User: The target is a bacterial Dabb family protein, with this sequence: MIKHVVFIKIKGAASDDEKLQDLKKLKEALDALAAQISQIKKFEVGINVSDSSSAYDLALIGEFDSKDDLETYRVHPEHKKVLDLISSIKGRTAVVDYEF

The starting minibinder is: SMKERLKEAVRVLKEAAPKKYADLIRKVEKAIDEDDYDLALDIIYDYDGIDDREVKIRVLNLVNEH

Predicted complex (target, then binder):
Amino acid sequence: MIKHVVFIKIKGAASDDEKLQDLKKLKEALDALAAQISQIKKFEVGINVSDSSSAYDLALIGEFDSKDDLETYRVHPEHKKVLDLISSIKGRTAVVDYEF
Amino acid sequence: SMKERLKEAVRVLKEAAPKKYADLIRKVEKAIDEDDYDLALDIIYDYDGIDDREVKIRVLNLVNEH
């Protein structure tokens, strides 16, 4: 099985209120993917509550049966819409994919 | 690779508006030449002057991890 871990930091918001609005919109879009993409076995999205200087703004944790299922997710049309949303709000991403 | 994705992002900037993005392009190309891809990404993400929505999405889709 594959664990897909993504951290996202919003770089483009003009205010803390705009940043929170962008994060809520992104969380809604990501949460919706679990019902739209059958390859997703588990999917959790959380907005950061830490005030650490090293903290990202949002985390996503997903589980997939295989690397092929992860690739099907990655190229899925609904996921591509979320990628465009992330880029439109200048979301910078970091990714770890591991076997378990 | 991140190097090739950063080079392609530079090509998108050059194609869209080479004079408008000249300073951004110069700084990113210097960071690529020094193999400092974290710096190149910092320069791109800290730059606020990509106000063309399509250019912004094309550039950032190339350099984001998925």
């Amino acid at each position: 099985m594959i664990k897909h871990v993504v951290f996202i930091k919003i770089k483009g918001a003009a205010s803390d209120d705009e940043k929170l609005q962008d994060l809520k919109k992104l969380k809604e879009a990501l949460d919706a993917l679990a019902a739209q993409i059958s390859q997703i076995k588990k999917f959790e999205v959380g907005i950061n509550v830490s005030d650490s200087s090293s903290a990202y703004d949002l985390a996503l944790i997903g589980e997939f049966d295989s690397k092929d299922d992860l690739e099907t997710y990655r190229v899925h049309p609904e996921h591509k819409k979320v990628l465009d949303l992330i880029s439109s709000i200048k979301g910078r991403t970091a990714v770890v994919d591991y076997e378990f | 690779s991140m190097k090739e994705r950063l080079k392609e992002a530079v090509r998108v900037l050059k194609e869209a508006a080479p004079k408008k993005y000249a300073d951004l392009i110069r700084k990113v190309e210097k960071a690529i030449d020094e193999d400092d891809y974290d710096l190149a990404l910092d320069i791109i993400y800290d730059y606020d002057g990509i106000d063309d929505r399509e250019v912004k999405i094309r550039v950032l889709n190339l350099v984001n991890e998925h």

Advisor: All structures and binding changes here come from computer predictions, not from measurements.

User: Does Lys56→His + Asn61→Arg + Asn64→Glu confer improved recognition of the target?

Advisor: No, predicted recognition worsens sharply. In the starting design, our baseline, binder Lys56 hydrogen-bonds to the backbone of target Ser88, Asn61 to target Asp84 and Ser87, and Asn64 to target Gly91 and Thr93. The variant cannot be placed reliably on the target. Disturbing so many polar contacts may be too much, but no single replacement can be blamed.

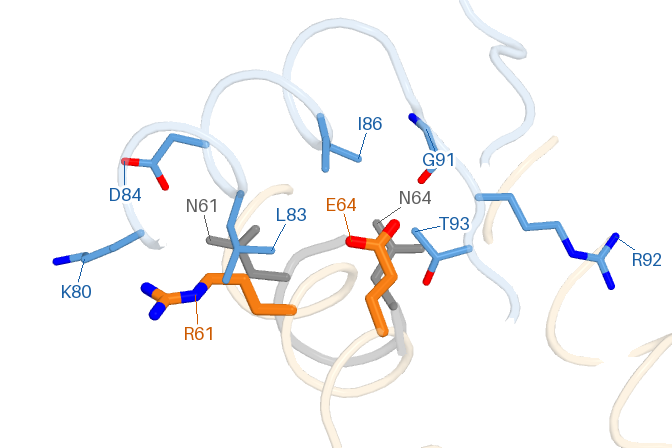
Asn64→Glu and Asn61→Arg near target Asp84, Gly91 and Thr93, with old side chains gray, new ones orange and target residues blue. In every panel, a dashed line is a polar contact in that particular model; the text follows the consensus of the predictions, so the two can differ.

User: Is there any binding penalty from Lys56→Ala alone?

Advisor: Yes, a large predicted penalty. Lys56, on the binder's fourth helix, rests against target Ser88 as well as bonding to its backbone. With alanine, no convincing complex emerges. A methyl group may simply be too short to reach the target from here.

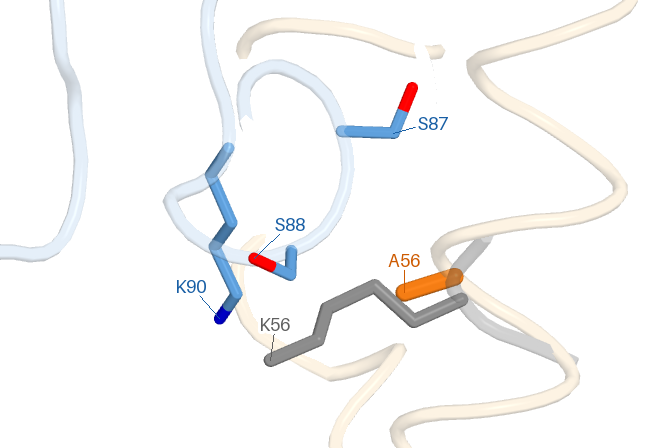
Lys56→Ala beside target Ser87, Ser88 and Lys90.

User: If we swap in Tyr45→Phe, does the binder hold onto the target any differently?

Advisor: Yes, it is predicted to hold on better, and this becomes the baseline. On the binder's third helix, either ring lies against target Lys11 and Arg92, while the backbone hydrogen-bonds to target Lys90. These unchanged contacts don't explain the gain, though a plain ring may suit the hydrocarbon stems of lysine and arginine better than one bearing a hydroxyl.

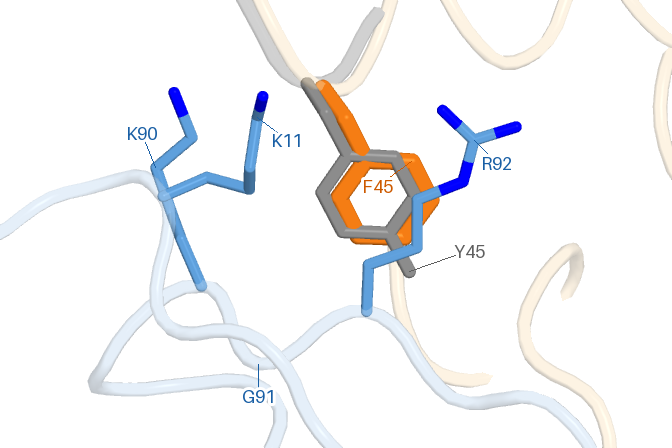
Tyr45→Phe among target Lys11, Lys90, Gly91 and Arg92.

User: Does the Leu41→Tyr variant lose affinity for the target?

Advisor: Yes, much of the predicted affinity is lost. Leu41, on the binder's third helix, only grazes target Arg92. Tyrosine packs against it, and binder Phe45 adds packing with target Lys90 and Gly91, but binder Asn64 loses its hydrogen bond to the backbone of target Thr93. The bulkier ring may shift the binder, trading a well-aligned bond for less useful contact.

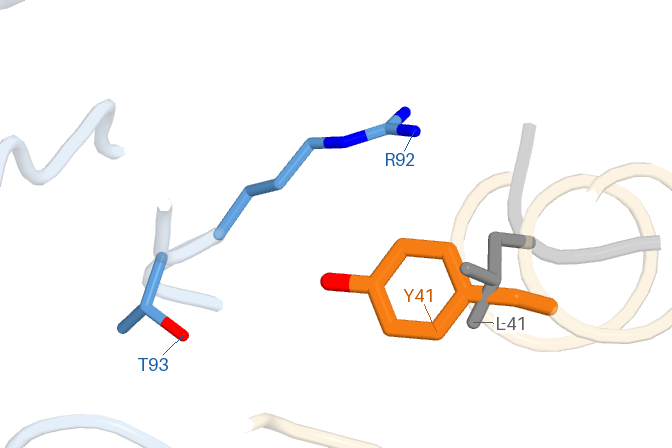
Leu41→Tyr near target Arg92 and Thr93.

User: What happens to affinity when Asp48→Asn + Leu60→Met + Asn64→Asp is introduced?

Advisor: Predicted affinity falls steeply, and the binder's position becomes uncertain. In the baseline, binder Asp48 forms a salt bridge with target Lys90, and Leu60 sits against target Ser87 and Lys90. Asparagine removes the bridging charge, and methionine is more flexible than leucine. Aspartate also lacks the amide with which binder Asn64 can donate hydrogen bonds to the target backbone. Any of these could contribute.

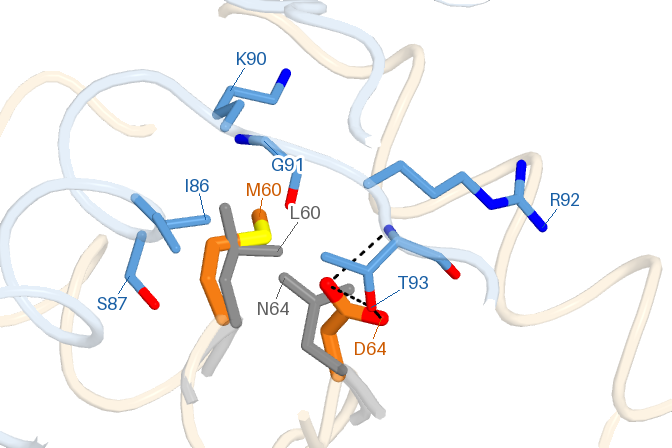
Asn64→Asp and Leu60→Met near target Ser87, Lys90, Gly91 and Thr93.

User: Does Asp35→Glu impair binding?

Advisor: No, predicted binding is left about as it was, and the baseline stays. This binder loop position has no lasting contact with the target in either form, so a longer side chain of the same charge probably makes little difference.

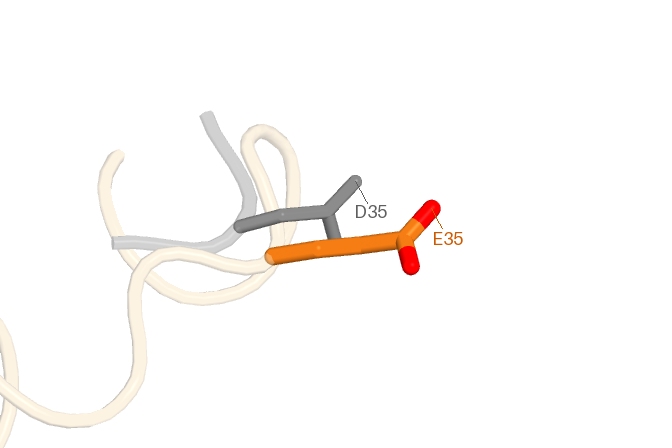
Asp35→Glu, with no target residue close enough to be drawn.

User: Does Phe45→Asn + Leu60→Ser + Glu65→Asp improve recognition?

Advisor: No, recognition is expected to be far worse, with no dependable binding arrangement. Binder Phe45 and Leu60 supply nonpolar packing around target Lys11, Lys90 and Arg92, which small polar residues would struggle to match. The third replacement shortens binder Glu65, whose backbone bonds to target Thr93. Lost packing is a plausible cause, though this step doesn't isolate it.

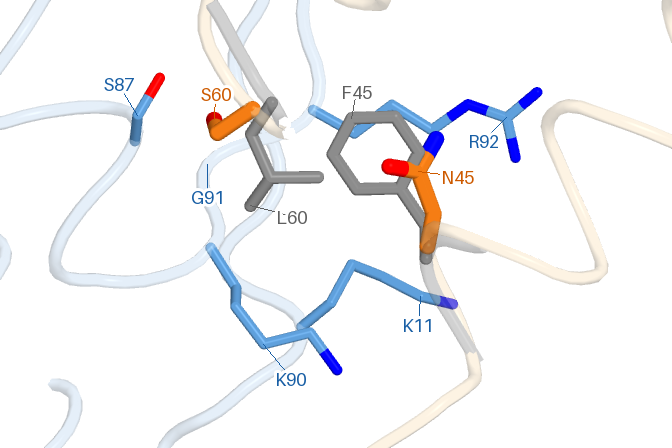
Phe45→Asn and Leu60→Ser, laid onto the earlier design's pose, near target Lys11, Ser87, Lys90 and Arg92.

User: Any binding penalty from Arg53→Lys + Asn61→Asp + His66→Phe?

Advisor: None; the prediction is a bonus, and all three enter the baseline. At the binder's tip, His66 touches target Leu83 and makes a backbone bond to target Arg74. Phe66 instead settles into a largely hydrophobic pocket formed by target Val6, Leu30, Leu33, Tyr73, His79, Val82, Leu83 and Ile86, with a backbone bond to His79.

Binder Asp61 keeps the bonds to target Ser87, packs against Leu83 and gains a salt bridge with Lys80, although it sits near the like charge of target Asp84. Binder Lys53 gives up arginine's faint contact with target Ser88. Elsewhere, binder Glu65 pairs with target Arg74, and binder Lys56 bonds to the Ser88 backbone. Filling the pocket looks the likeliest benefit, but the credit belongs to the set.

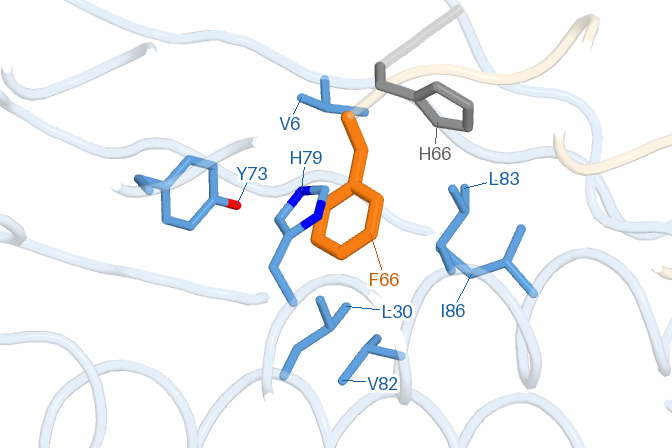
His66→Phe among target Val6, Leu30, Tyr73, His79, Val82, Leu83 and Ile86.

User: If we swap in Leu41→Met + Phe45→Met + Lys56→Arg, does the binder hold on any differently?

Advisor: Yes, its predicted hold is much weaker. Binder Met41 loses the light touch on target Arg92, and Met45 still meets Arg92 but no longer Lys11. Binder Arg56 keeps the Ser88 backbone bond while shifting its packing to target Lys90. That lysine, however, loses a backbone bond from binder Tyr47 and packing from Leu60, and binder Glu65 stops packing against target Arg74. Together, the replacements seem to loosen the fit.

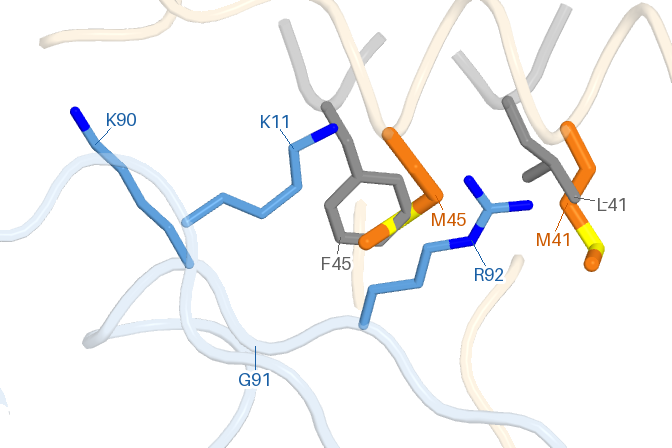
Phe45→Met and Leu41→Met near target Lys11, Lys90 and Arg92.

User: Does the Leu41→Ala + Asp61→Met + Phe66→Trp variant lose affinity?

Advisor: Yes, the computed loss is large. Binder Ala41 skims target Arg92, as leucine does. Binder Met61 keeps the packing on target Leu83 but drops the Lys80 salt bridge and Ser87 bonds. Binder Trp66 lies against target Leu83, Ile86 and Thr93 without reaching Val6 or Leu30, and binder Glu65 parts from target Arg74. Tryptophan may be too large for the pocket, though the polar losses could matter as much.

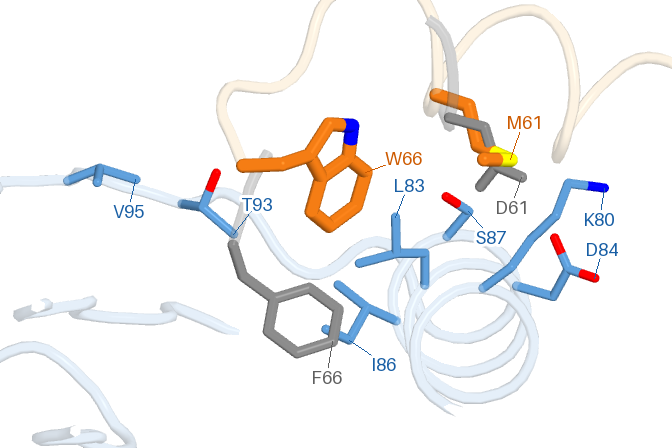
Phe66→Trp and Asp61→Met near target Lys80, Leu83, Ile86, Ser87 and Thr93.

User: What happens to affinity with Lys56→Thr + Glu65→Trp + Phe66→His?

Advisor: Modelled affinity falls a long way. Binder Thr56 exchanges target Ser88 for packing on Lys90. Binder Trp65 leans on target Arg74 but loses the salt bridge and the backbone bond to Thr93. Of the pocket residues, the more polar His66 touches only target Leu83. Binder Phe45, Tyr47 and Asp48 also lose their bonds to target Lys90, so the damage spans the interface.

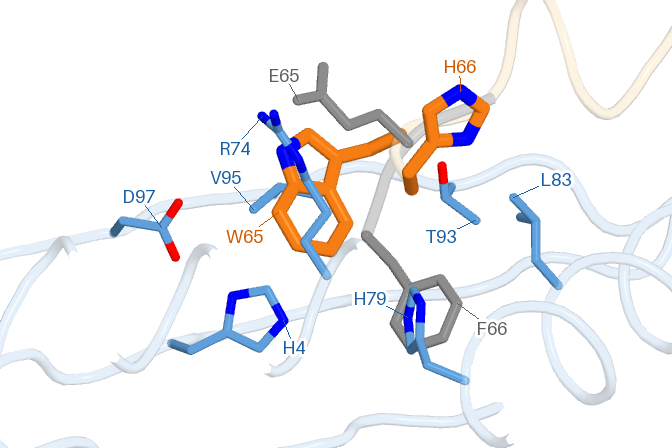
Phe66→His and Glu65→Trp near target Arg74, His79, Leu83 and Thr93, with the old binder laid onto the new pose.

User: Does Leu41→Ile + Asp42→Glu + Leu60→Lys impair binding?

Advisor: Yes, predicted binding is severely impaired, with no trustworthy pose to inspect. In the baseline, binder Leu41 brushes target Arg92 and Asp42 forms a salt bridge with it. Those two replacements are conservative, whereas binder Lys60 would bring a positive charge where leucine packs against target Lys90. Repulsion is a reasonable suspicion, but it isn't tested alone.

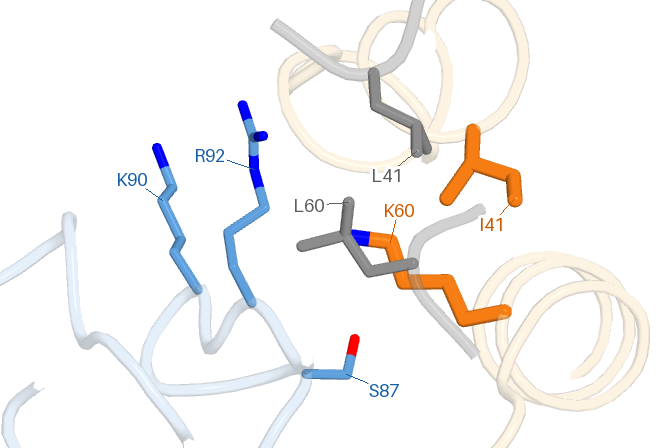
Leu60→Lys and Leu41→Ile near target Ser87, Lys90 and Arg92.

User: Does Phe45→Leu + Asp48→Asn + Leu60→Met give better recognition?

Advisor: No, computed recognition is far poorer, and the docking is unreliable. All three binder positions engage target Lys90 in the baseline: Phe45 through its backbone, Asp48 through charge and Leu60 through packing. Removing that charge while reshaping both hydrophobic side chains may undo the grip on this loop.

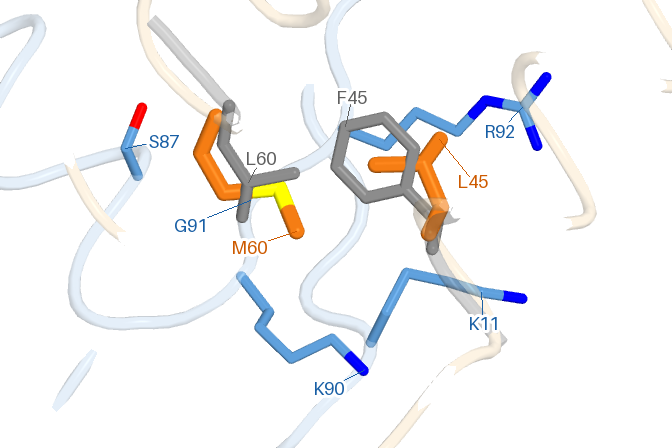
Phe45→Leu and Leu60→Met, laid onto the earlier design's pose, near target Lys11, Ser87, Lys90 and Arg92.

User: Any binding penalty from Glu65→Gln by itself?

Advisor: Yes, a heavy predicted penalty, and no clear bound arrangement remains. Glu65, in the binder's terminal loop, packs and forms a salt bridge with target Arg74, while its backbone bonds to target Thr93. Glutamine is nearly the same shape but neutral, which suggests that the negative charge matters in this baseline.

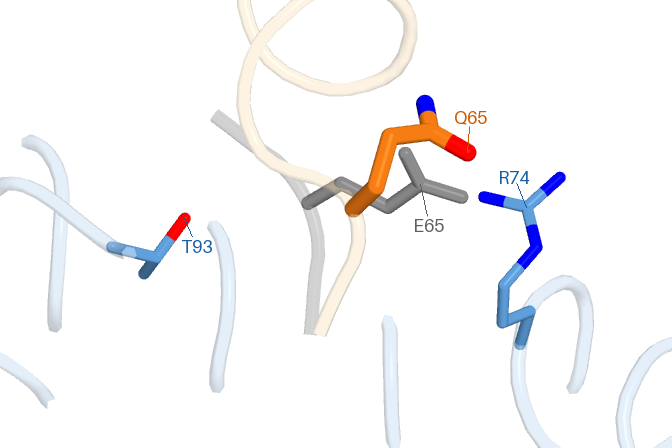
Glu65→Gln beside target Arg74 and Thr93.

User: With Phe45→Leu + Ile57→Val + Glu65→Gln, does the binder hold on any differently?

Advisor: Yes, it is expected to lose much of its hold, and its placement is again uncertain. Leucine removes the binder ring lying against target Lys11 and Arg92, and valine shortens binder Ile57, which rests on target Asp84 and Ser88. Since Glu65→Gln is very costly alone, this step says little about the other two replacements.

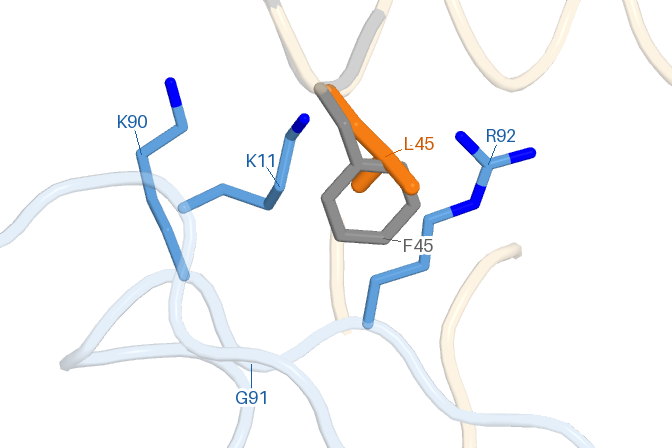
Phe45→Leu, laid onto the earlier design's pose, near target Lys11, Lys90 and Arg92.

User: Does the Asp42→Leu + Asn64→Tyr + Phe66→Met variant lose affinity?

Advisor: Yes, predicted affinity drops greatly, without a credible complex. Binder Leu42 cannot form a salt bridge with target Arg92, Tyr64 puts a bulky ring where a compact amide bonds to target Gly91 and Thr93, and Met66 offers the pocket a flexible chain instead of a flat ring. Their separate costs are unknown.

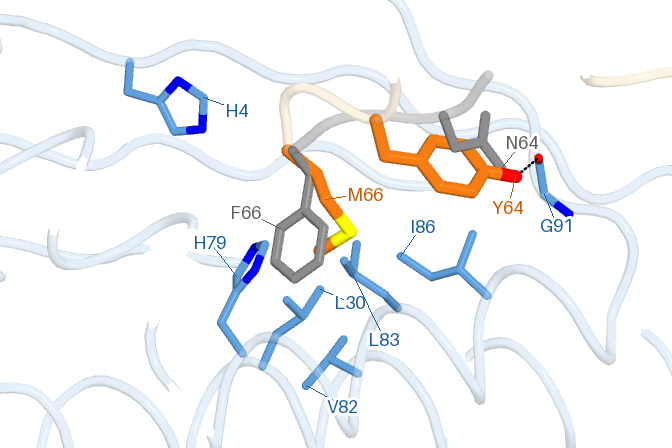
Phe66→Met and Asn64→Tyr near target Leu30, His79, Leu83, Ile86 and Gly91.

User: What happens to affinity when Asp42→Glu + Asp61→Thr + Phe66→Val is introduced?

Advisor: Computed affinity falls sharply. Binder Glu42 keeps its charge yet hardly reaches target Arg92, so geometry seems to matter too. Binder Thr61 bonds to target Asp84 and Ser87 but loses the Lys80 salt bridge. Binder Val66 makes backbone bonds to target His4, Tyr73 and His79, but packs only with His79, Leu83 and Ile86. Binder Glu65 also loses target Arg74. The new hydrogen bonds apparently cannot offset the lost salt bridges and emptier pocket.

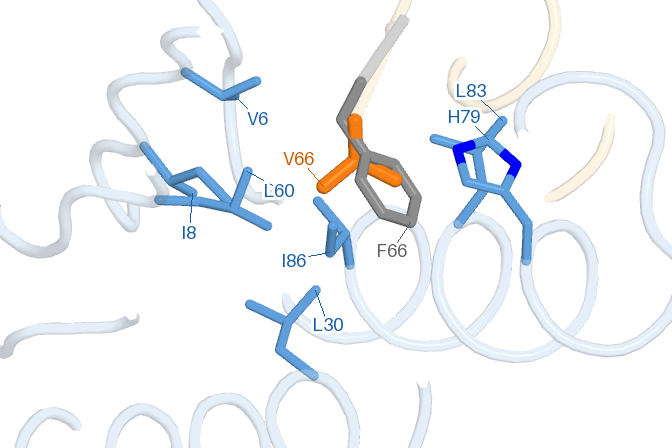
Phe66→Val among target Val6, Leu30, His79, Leu83 and Ile86.

User: Does Asp33→Asn + Ile43→Phe + Lys56→Leu impair binding?

Advisor: No, it improves predicted binding, and all three join the baseline. Binder positions 33 and 43, on the second and third helices, have no consistent target contact before or after. Binder Leu56 leaves target Ser88 to pack against Lys90, while binder Lys53 takes over the Ser88 backbone bond. Leucine may suit the stem of Lys90 and removes a nearby positive charge, but the other two replacements could help indirectly.

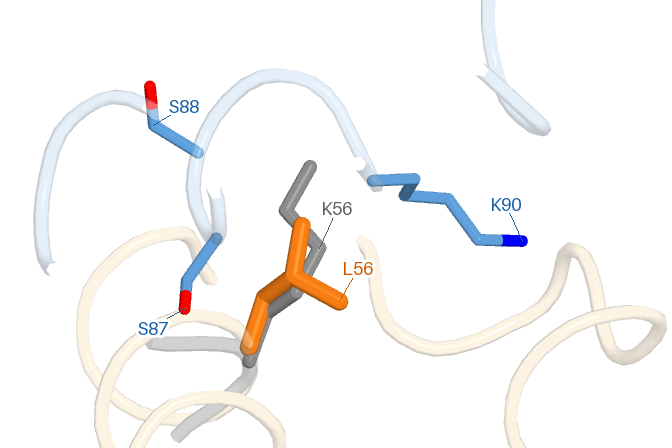
Lys56→Leu beside target Ser87, Ser88 and Lys90.

User: Does Asp61→Tyr confer improved recognition?

Advisor: No, predicted recognition is much worse, so the baseline stands. Binder Asp61 pairs with target Lys80, bonds to Ser87 and packs on Leu83. Tyrosine would relieve the like-charge contact with target Asp84, yet it yields no reliable pose. The site probably prefers a short polar side chain to a large ring.

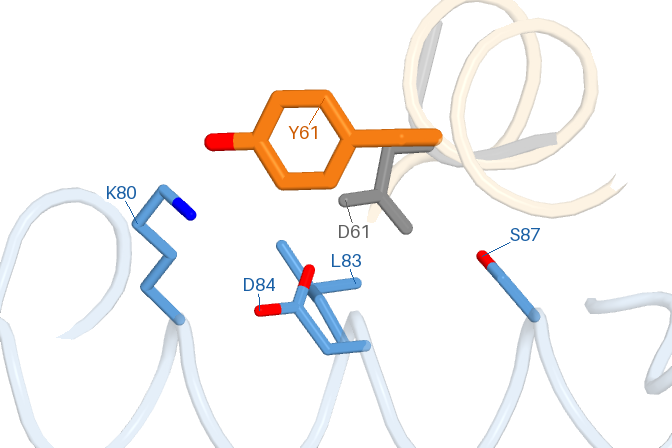
Asp61→Tyr near target Lys80, Leu83, Asp84 and Ser87.

User: Which design comes out best overall?

Advisor: The current baseline, which is predicted to bind far better than the start and has a confidently modelled interface. It carries Asp33→Asn + Ile43→Phe + Tyr45→Phe + Arg53→Lys + Lys56→Leu + Asn61→Asp + His66→Phe.

Its sequence is: SMKERLKEAVRVLKEAAPKKYADLIRKVEKAINEDDYDLALDFIFDYDGIDDKEVLIRVLDLVNEF

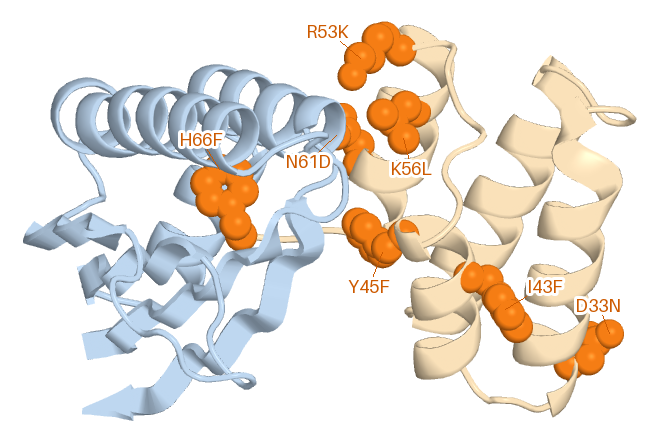
The whole final complex, with the target pale blue, the binder pale orange and side chains that differ from the start as orange spheres.

User: What does this target want from a binder?

Advisor: The predictions favor a binder that grips two regions. At the target's basic patch, binder Asp42, Asp46 and Asp48 pair with Arg92, Lys11 and Lys90, respectively. Binder Phe45, Leu56 and Leu60 add nonpolar packing there, and the Tyr47 backbone bonds to Lys90. At the target's hydrophobic pocket, binder Phe66 reaches farther in than histidine, valine or tryptophan, though those comparisons all involve other replacements.

Between these regions, the favored binder has Lys53 bonding to target Ser88, Ile57 packing along that helix, a short polar Asp61 by target Lys80 and Ser87, and the Asn64 amide against target Gly91 and Thr93. Glu65 is worth keeping, although its salt bridge with target Arg74 is absent from the final model.

The clearest things to avoid in the binder, each predicted to be costly alone, are tyrosine at 41 or 61, alanine at 56 and glutamine at 65. With less certainty, the predictions also discourage giving up the ring at 45, the leucine at 60, the amide at 64 or the aspartates at 42 and 48.